# Fitting a minibinder to a copper(I)-binding protein

How does a small helical protein grip a surface where greasy and polar groups lie side by side? This site on a copper(I)-binding protein from Oceanospirillaceae mixes methionines and prolines with arginines, histidines and exposed backbone. Covering a nonpolar group is usually favorable, but covering a polar one takes away its water partners.

Target sequence: MKRALATLTTLLLASSLQAADVDVVEPYARATAPGQMNSAAFMQLTNKGDATRLTGASSSAAEVVELHTHQHDQGVMRMRQVEAIDLPANETTTLAPGGLHIMLIGLPQPLAAGSSIELNLEFEDGDTRTLQVPVQMVMPGGMSHGNNSHNMQN

Starting binder: GELPAKEAEMMFAAVLKEVEKNGMSEAEARKYFRKVFRKKNPKASEAFFEWSWNYFLDYYAEQNQ

The predicted pose of the binder on its target:
Amino acid sequence: MKRALATLTTLLLASSLQAADVDVVEPYARATAPGQMNSAAFMQLTNKGDATRLTGASSSAAEVVELHTHQHDQGVMRMRQVEAIDLPANETTTLAPGGLHIMLIGLPQPLAAGSSIELNLEFEDGDTRTLQVPVQMVMPGGMSHGNNSHNMQN
Amino acid sequence: GELPAKEAEMMFAAVLKEVEKNGMSEAEARKYFRKVFRKKNPKASEAFFEWSWNYFLDYYAEQNQ
């Protein structure tokens, strides 16, 4: 009896399913130096469906993954965890340095530039999205761009 | 963690300028940032240094994006 009722409810929710219509645009994670235990991931989330929320994330590359924001109140800089990130219908929400971001905590291995990590996003309705996220250096002048500009390799 | 915003912005801007002037790699920049950070915060924990370094990397990205 209870299982039949729950199944019917599940079917009704499934029939509204056409819409896990959030595109992930330009995801990347920040490369780490040896000994760094934390990093961050960034992306744009373009929601083409009904309003929803990003409620969590996970990755085998980190022990804990949290949603964070920068807070720059006059006089103090800080970061704080948020429980969810609103994704309004038909809008792009940006997770970028200095703002909202996905924090990767407790890295068992350094994140090497040029590698990638798997990142699983969790949405308010229980939907998930699995991403392959390239790892990039923040300072391209060091090894990718700036070294060549300074002729340090030549 | 948290930092006094004016002092932190002055430190980040000074480090950014030196990094760009000398074309530092990220490893070189982290080493330099640690030197500047420790001069101002000689007893800060390694965790606080790491937090500040990550905050600086976000600052750098904002200035160069």

All structures here, and the effect of every swap, are computed predictions rather than measurements. Each round edits the best design so far, called the template.

## Round 1: Glu9Met and Ala61Val

Binder Glu9, in helix 1, lies against target Met77, and Ala61, in helix 3, against target Pro97. What happens when both become greasier?

Predicted binding is reduced, so the starting design remains the template. The variant cannot be placed on the target reliably, which leaves the cause open and neither swap singled out.

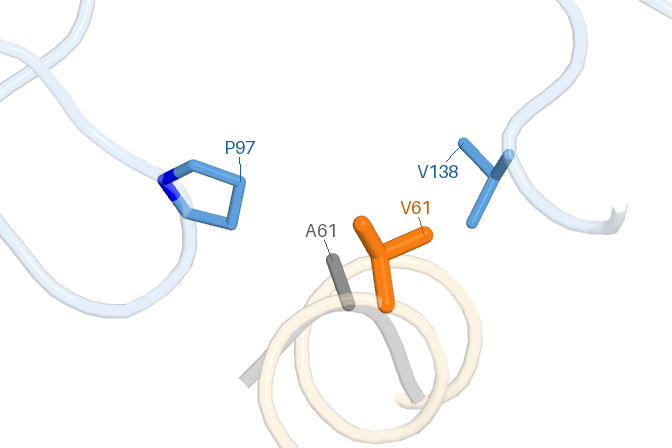
Ala61Val, overlaid on the earlier pose, with the old side chain gray, the new one orange and target Pro97 and Val138 blue. Here and below, any dashes link polar atoms that lie close in one sampled model; the discussion ignores those that don't recur across predictions.

## Round 2: Asn54Leu

In binder helix 3, Asn54 hydrogen-bonds to target Arg30. How does leucine, similar in size but nonpolar, compare?

The variant is predicted to bind far more tightly and becomes the template. Leu54 rests against target Asn38 and Met103, while the binder's own Arg30 gains contact with target Ala33. Covering the methionine is probably worth more than the lost hydrogen bond.

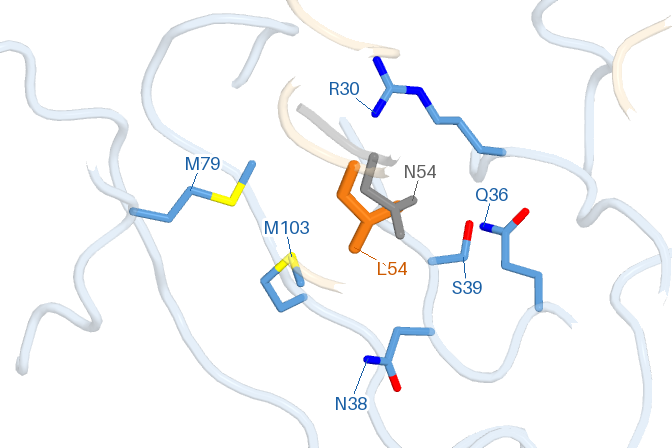
Asn54Leu among target Arg30, Asn38, Ser39 and Met103.

## Round 3: Tyr60His

Binder Tyr60, farther along helix 3, leans on target Met139. Does a smaller ring make a difference?

Predicted binding is essentially unchanged, and the template keeps tyrosine. His60 touches target Met139 and Pro140, while binder Leu54 loses contact with target Asn38. The gain and loss may offset each other.

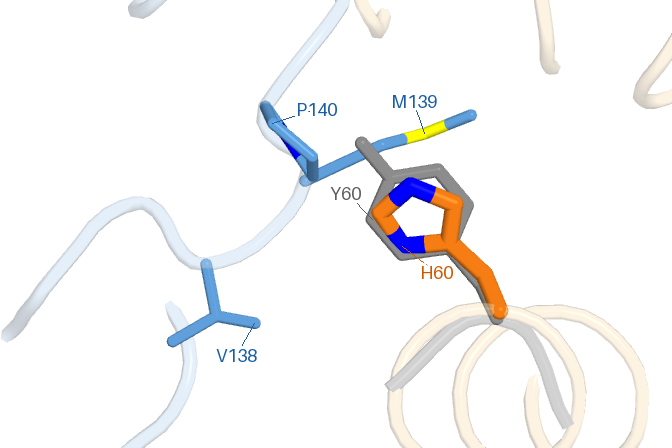
Tyr60His beside target Val138, Met139 and Pro140.

## Round 4: Glu26Trp and Asp58Phe

Binder Glu26, in helix 2, touches target Met139 and hydrogen-bonds to its backbone. Binder Asp58, in helix 3, forms a salt bridge with target Arg30, hydrogen-bonds to His70 and touches Pro97. What if both acids become aromatic?

The pair is predicted to be very harmful and is dropped. No dependable model of the complex emerges. Lost polar bonds or added bulk could be responsible, at either position.

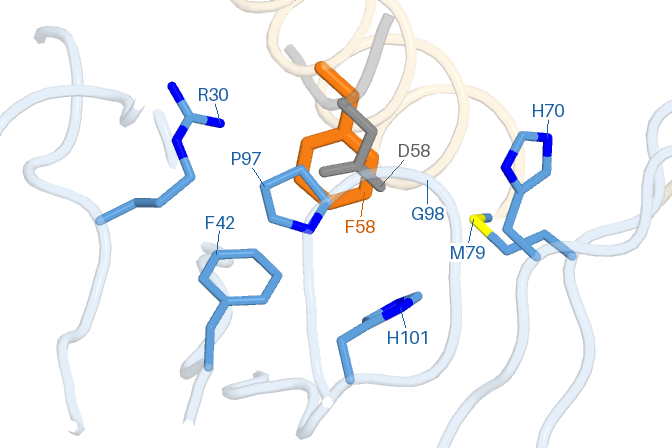
Asp58Phe with target Arg30, Phe42, His70 and Pro97.

## Round 5: Glu26Leu

Binder Glu26 still holds the backbone of target Met139. What does leucine do in its place?

Predicted binding is greatly improved, and Leu26 joins the template. It gives up the hydrogen bond and nestles among target Thr32, Ala33, Met137 and Met139. This largely nonpolar patch, formed by two loops, likely suits a hydrocarbon better than a charge.

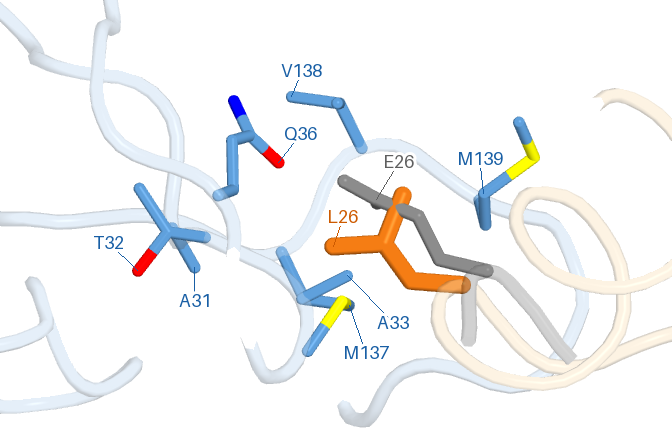
Glu26Leu among target Thr32, Ala33, Met137 and Met139.

## Round 6: Trp51Asp

Binder Trp51, in helix 3, sits against target Met79. How does the design respond to a small acid here?

It is predicted to bind much more weakly, and the swap is set aside. Asp51 still touches Met79, and binder Ala5 gains target Met77, so the contacts alone do not explain the drop. With these neighbors, removing the large ring may leave the region poorly filled.

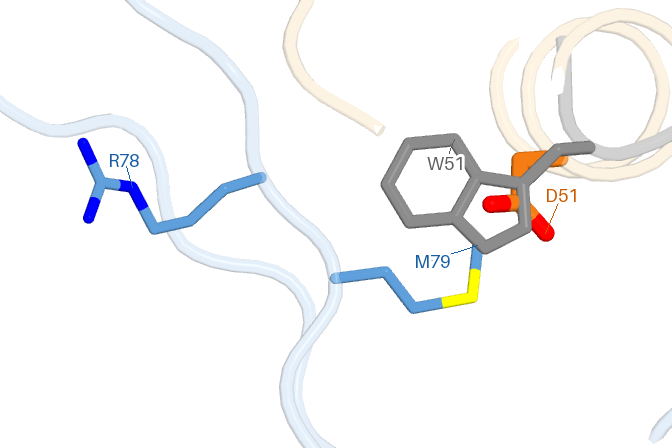
Trp51Asp next to target Arg78 and Met79.

## Round 7: Glu9Met and Tyr60Phe

Binder Glu9 and Tyr60 touch target Met77 and Met139, respectively. What comes of removing their polar groups?

Together the swaps are predicted to be harmful, and neither is kept. Both contacts persist, Phe60 adds target Pro140, and binder Ala5 adds target Met77, none of which explains the loss. Glu9Met also appears in round 1, making it a suspect, but it is not tested alone.

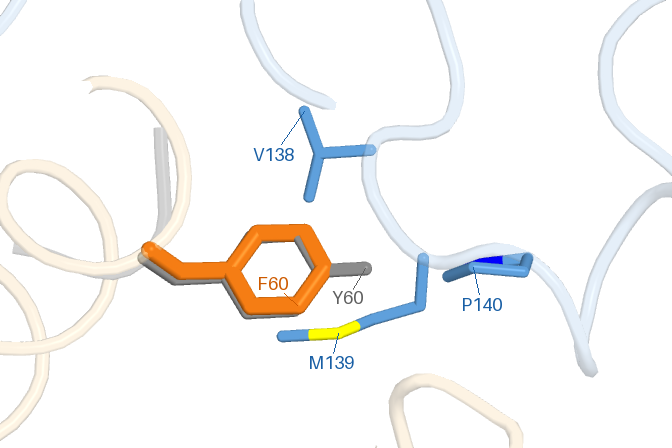
Tyr60Phe beside target Val138, Met139 and Pro140.

## Round 8: Ala61Met

Binder Ala61 meets target Pro97 with just a methyl group for a side chain. What does a long, flexible replacement do?

The swap is predicted to be harmless but no real help, so alanine stays. Met61 reaches target Tyr28, Arg30 and Val138 as well as Pro97, and binder Glu62 settles against Pro97. The cost of ordering a flexible chain may cancel the extra contact.

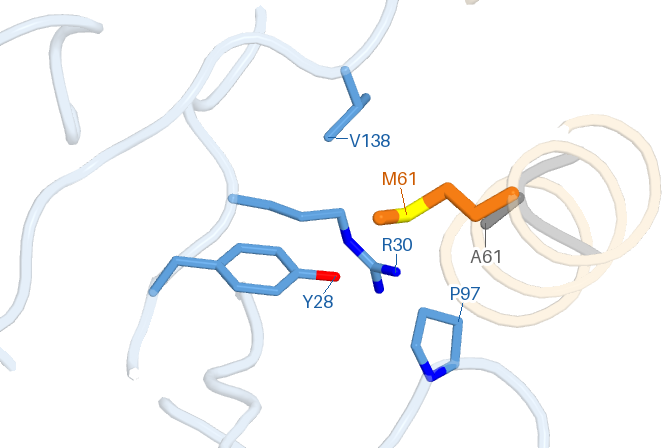
Ala61Met with target Tyr28, Arg30, Pro97 and Val138.

## Round 9: Glu62Arg

Near the end of helix 3, binder Glu62 only grazes target Pro97 and Gly98. Does reversing its charge matter?

Predicted binding stays about level, and the template stands. Arginine skims the same residues, suggesting that this position faces mostly water.

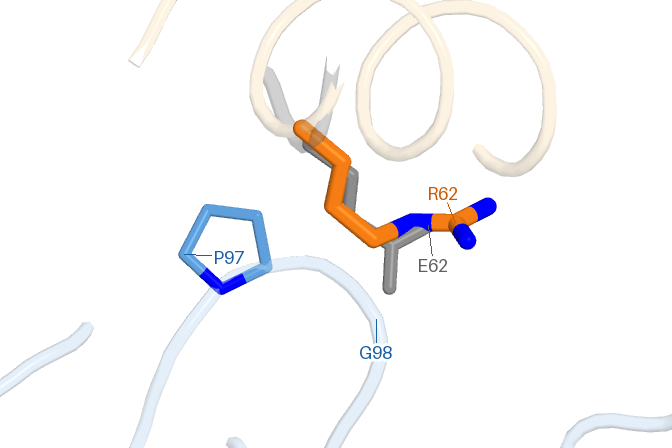
Glu62Arg near target Pro97 and Gly98.

## Round 10: Leu54Thr

Binder Leu54 lies against target Met103. How does threonine, shorter and bearing a hydroxyl, fare there?

This variant is predicted to bind more weakly, so leucine stays. Thr54 still touches Met103 but probably covers it less well. As in round 2, leucine outdoes a polar residue.

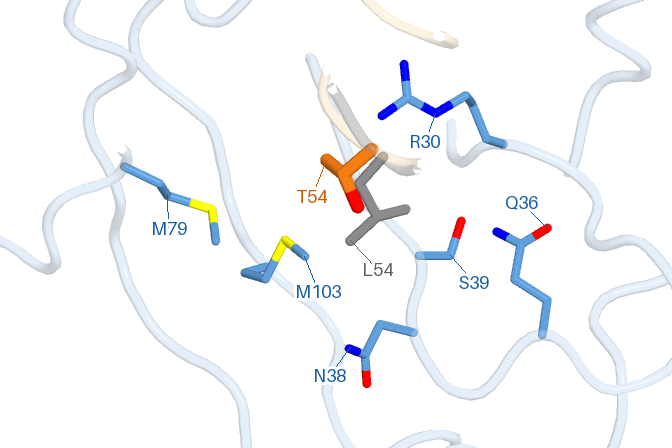
Leu54Thr among target Asn38, Ser39, Met79 and Met103.

## Round 11: Glu62Lys

Binder Glu62 remains just within reach of target Pro97 and Gly98. Does lysine behave differently?

Predicted binding is practically unchanged, and glutamate is retained. Lysine makes the same faint contact, supporting the inference that charge matters little here.

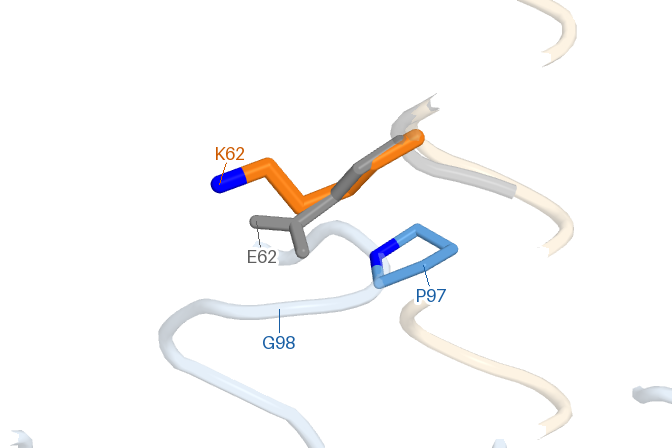
Glu62Lys near target Pro97 and Gly98.

## Round 12: Trp51Asp and Tyr55Met

Binder Trp51 touches target Met79. One helical turn away, Tyr55 lies against target His70, Met77, Arg78 and Met79 and hydrogen-bonds to the backbone from Met77 to Met79. What happens when both rings are replaced?

Predicted binding is improved, and both swaps enter the template. Asp51 touches Met79, and Met55 keeps tyrosine's neighbors without its hydrogen bonds. In helix 1, binder Ala8 gains target Met77, and Glu9 now touches and hydrogen-bonds to target His72.

Trp51Asp alone is predicted to be very harmful on the same template, so Met55 makes the difference when Asp51 is present, perhaps by letting the helices settle differently. Whether Tyr55Met would help alone is unknown.

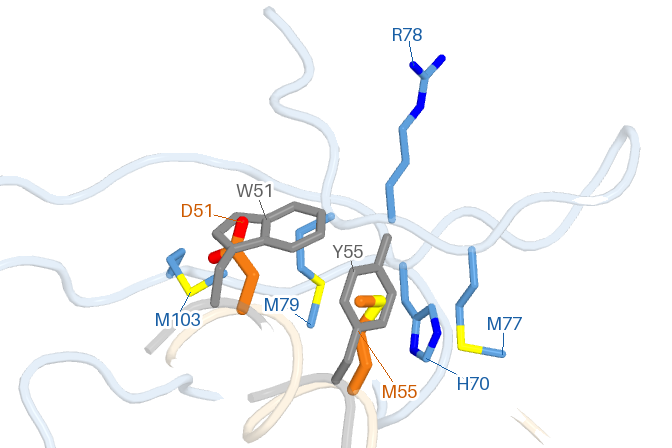
Trp51Asp and Tyr55Met with target His70, Met77, Arg78 and Met79.

## Round 13: Asp58Glu

Binder Asp58 pairs with target Arg30, touches Pro97, and hydrogen-bonds to His70 and the Gly98 backbone. What follows from making it one carbon longer?

Predicted binding is sharply reduced, and aspartate stays. Glu58 keeps those hydrogen bonds and reaches target Met79, but the salt bridge disappears, as does the bond from binder Leu57's backbone to target Arg30. The charge apparently needs precise placement.

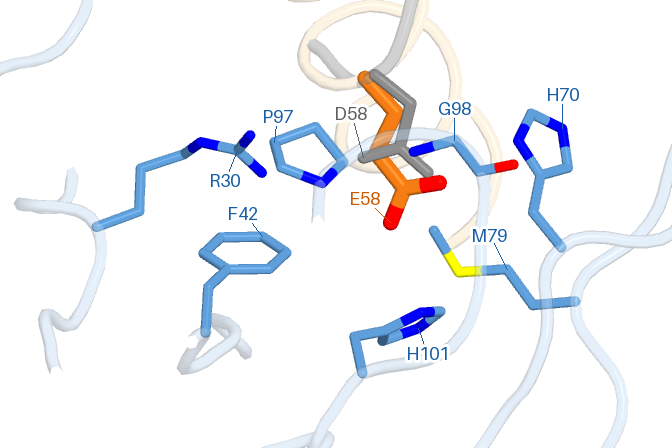
Asp58Glu among target Arg30, His70, Met79 and Gly98.

## Round 14: Asp58Phe

Binder Asp58 links target Arg30, His70 and Gly98, with nonpolar side chains close by. How does phenylalanine do as a lone swap?

It is predicted to be very harmful and is discarded. The ring touches target Ala40, Phe42, His70, Met79, Pro97, Gly98 and His101, yet aspartate's polar bonds are gone, along with binder Leu57's bond to target Arg30. Broad contact seems unable to repay the loss of those partners.

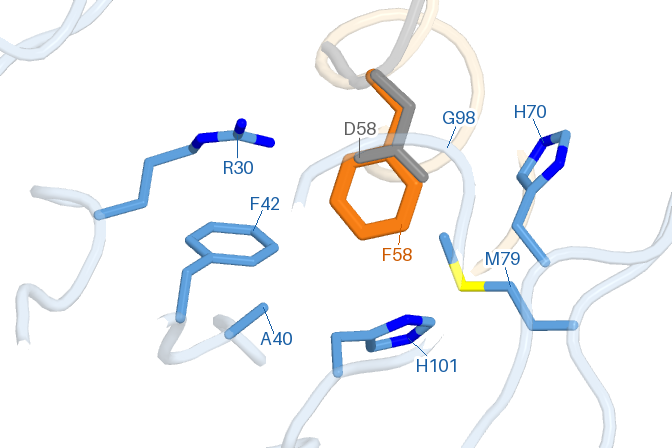
Asp58Phe among target Arg30, Ala40, Phe42, His70 and His101.

## Round 15: Pro4Ser

Pro4, in the binder's opening loop, only brushes target Gly75. Does serine change anything?

The design is predicted to bind more weakly, so proline remains. Ser4 is just as peripheral, but binder Glu2 loses its packing against target Arg78, and Glu9 lets go of target His72. Proline's rigidity may help position its neighbors.

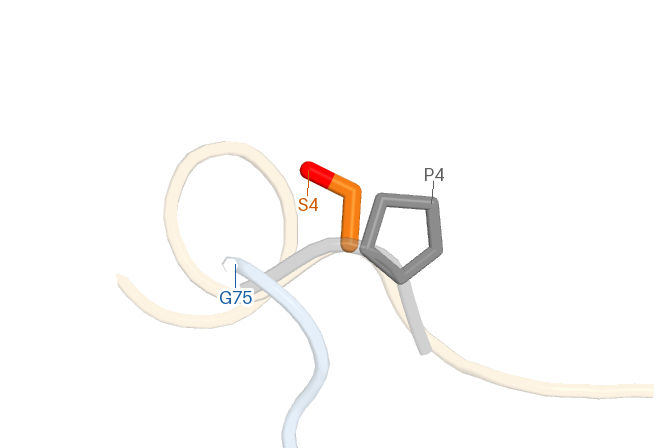
Pro4Ser beside target Gly75.

## Round 16: Leu3Val and Ala5Ile

Binder Leu3 and Ala5 bond backbone to backbone with target Met77 and Gly75, respectively, and Ala5 also touches target Val76. What is the effect of side chains that branch next to the backbone?

Predicted binding falls steeply, and the template keeps both originals. The backbone bonds survive and Ile5 adds target His72 and Met77, but binder Glu9 loses His72 and Asp51 loses target Met79. Isoleucine may crowd out Glu9, though the two swaps cannot be separated.

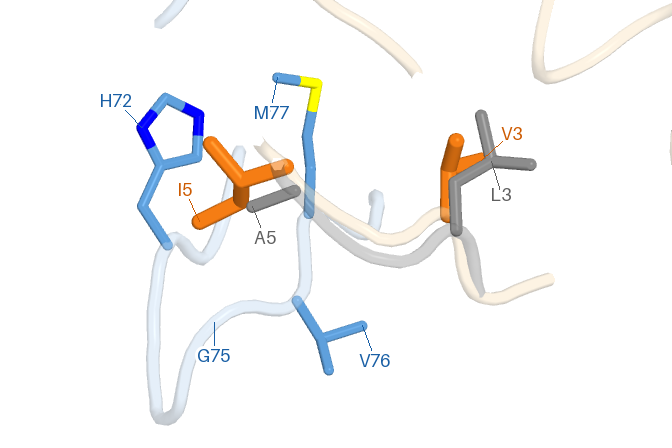
Leu3Val and Ala5Ile with target His72, Gly75, Val76 and Met77.

## Round 17: Ala5Pro

Binder Ala5 begins helix 1, touching target Gly75 and Val76 and bonding to the Gly75 backbone. How does proline fit here?

The variant is predicted to bind far more weakly and is not carried forward. Pro5 touches the same residues, but the backbone bond vanishes, and binder Asp58 loses its bond to target Gly98. Proline has no amide hydrogen to donate, which likely contributes.

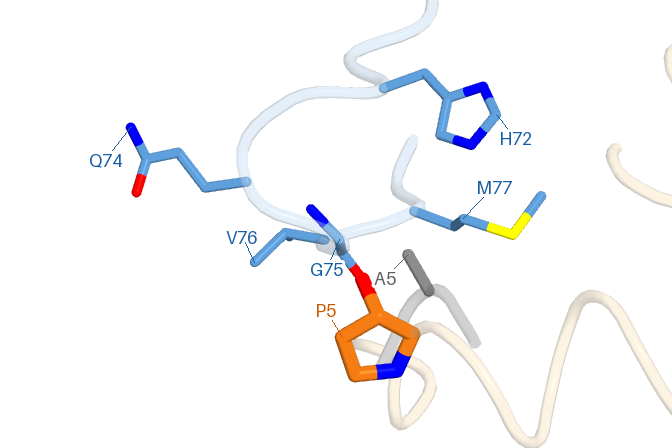
Ala5Pro near target His72, Gly75 and Val76.

## Round 18: Asp58Ala

Binder Asp58 bonds to target Arg30, His70 and Gly98. What happens when it is trimmed to a methyl group?

Predicted binding is greatly reduced, and the template is unaltered. Ala58 scarcely reaches target Pro97 and Gly98, and the binder shifts. Its opening loop gains target Met79, while Glu9 loses target His72 and Leu26 loses target Thr32. Aspartate appears to anchor the whole arrangement.

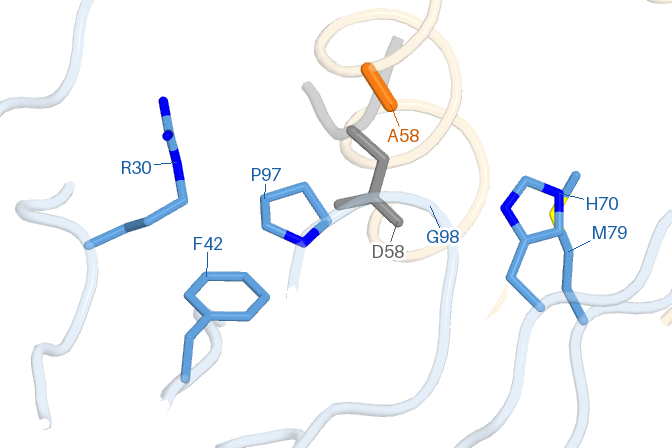
Asp58Ala among target Arg30, His70, Pro97 and Gly98.

## What this target asks of a binder

The best design carries Glu26Leu, Trp51Asp, Asn54Leu and Tyr55Met. Its interface is modelled with confidence, and it is predicted to bind far more tightly than the start.

Final binder: GELPAKEAEMMFAAVLKEVEKNGMSLAEARKYFRKVFRKKNPKASEAFFEDSWLMFLDYYAEQNQ

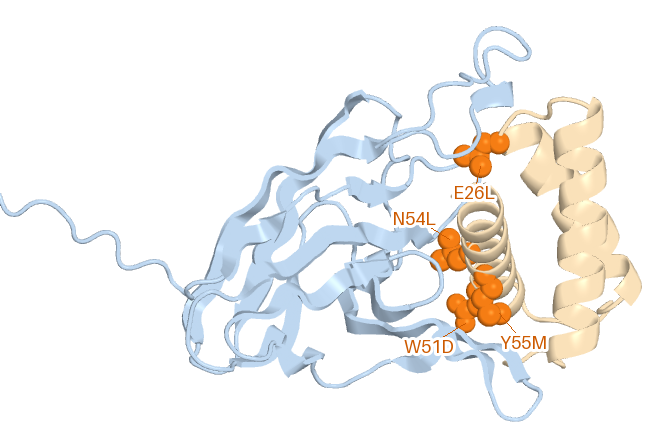
The final complex, with the target pale blue, the binder pale orange and the changed side chains as orange spheres.

The predictions favor aspartate at binder position 58, facing target Arg30, His70 and Gly98, over a longer acid, an aromatic ring or a methyl group. They also favor leucine at 26, against target Ala33, Met137 and Met139, and leucine at 54, against target Met103. Binder Met55 suits the stretch from target Met77 to Met79 when paired with Asp51, an acid to avoid while Tyr55 remains.

Near the binder's amino terminus, the predictions favor keeping Leu3, Pro4 and Ala5, with backbone bonds to target Met77 and Gly75 and room for Glu9 to reach target His72. Proline at 5 is disfavored, as is valine at 3 combined with isoleucine at 5. The single swaps at binder positions 60, 61 and 62 make little predicted difference, even when they add contact. Overall, the models prefer nonpolar cover for the target's methionines around a precisely placed aspartate.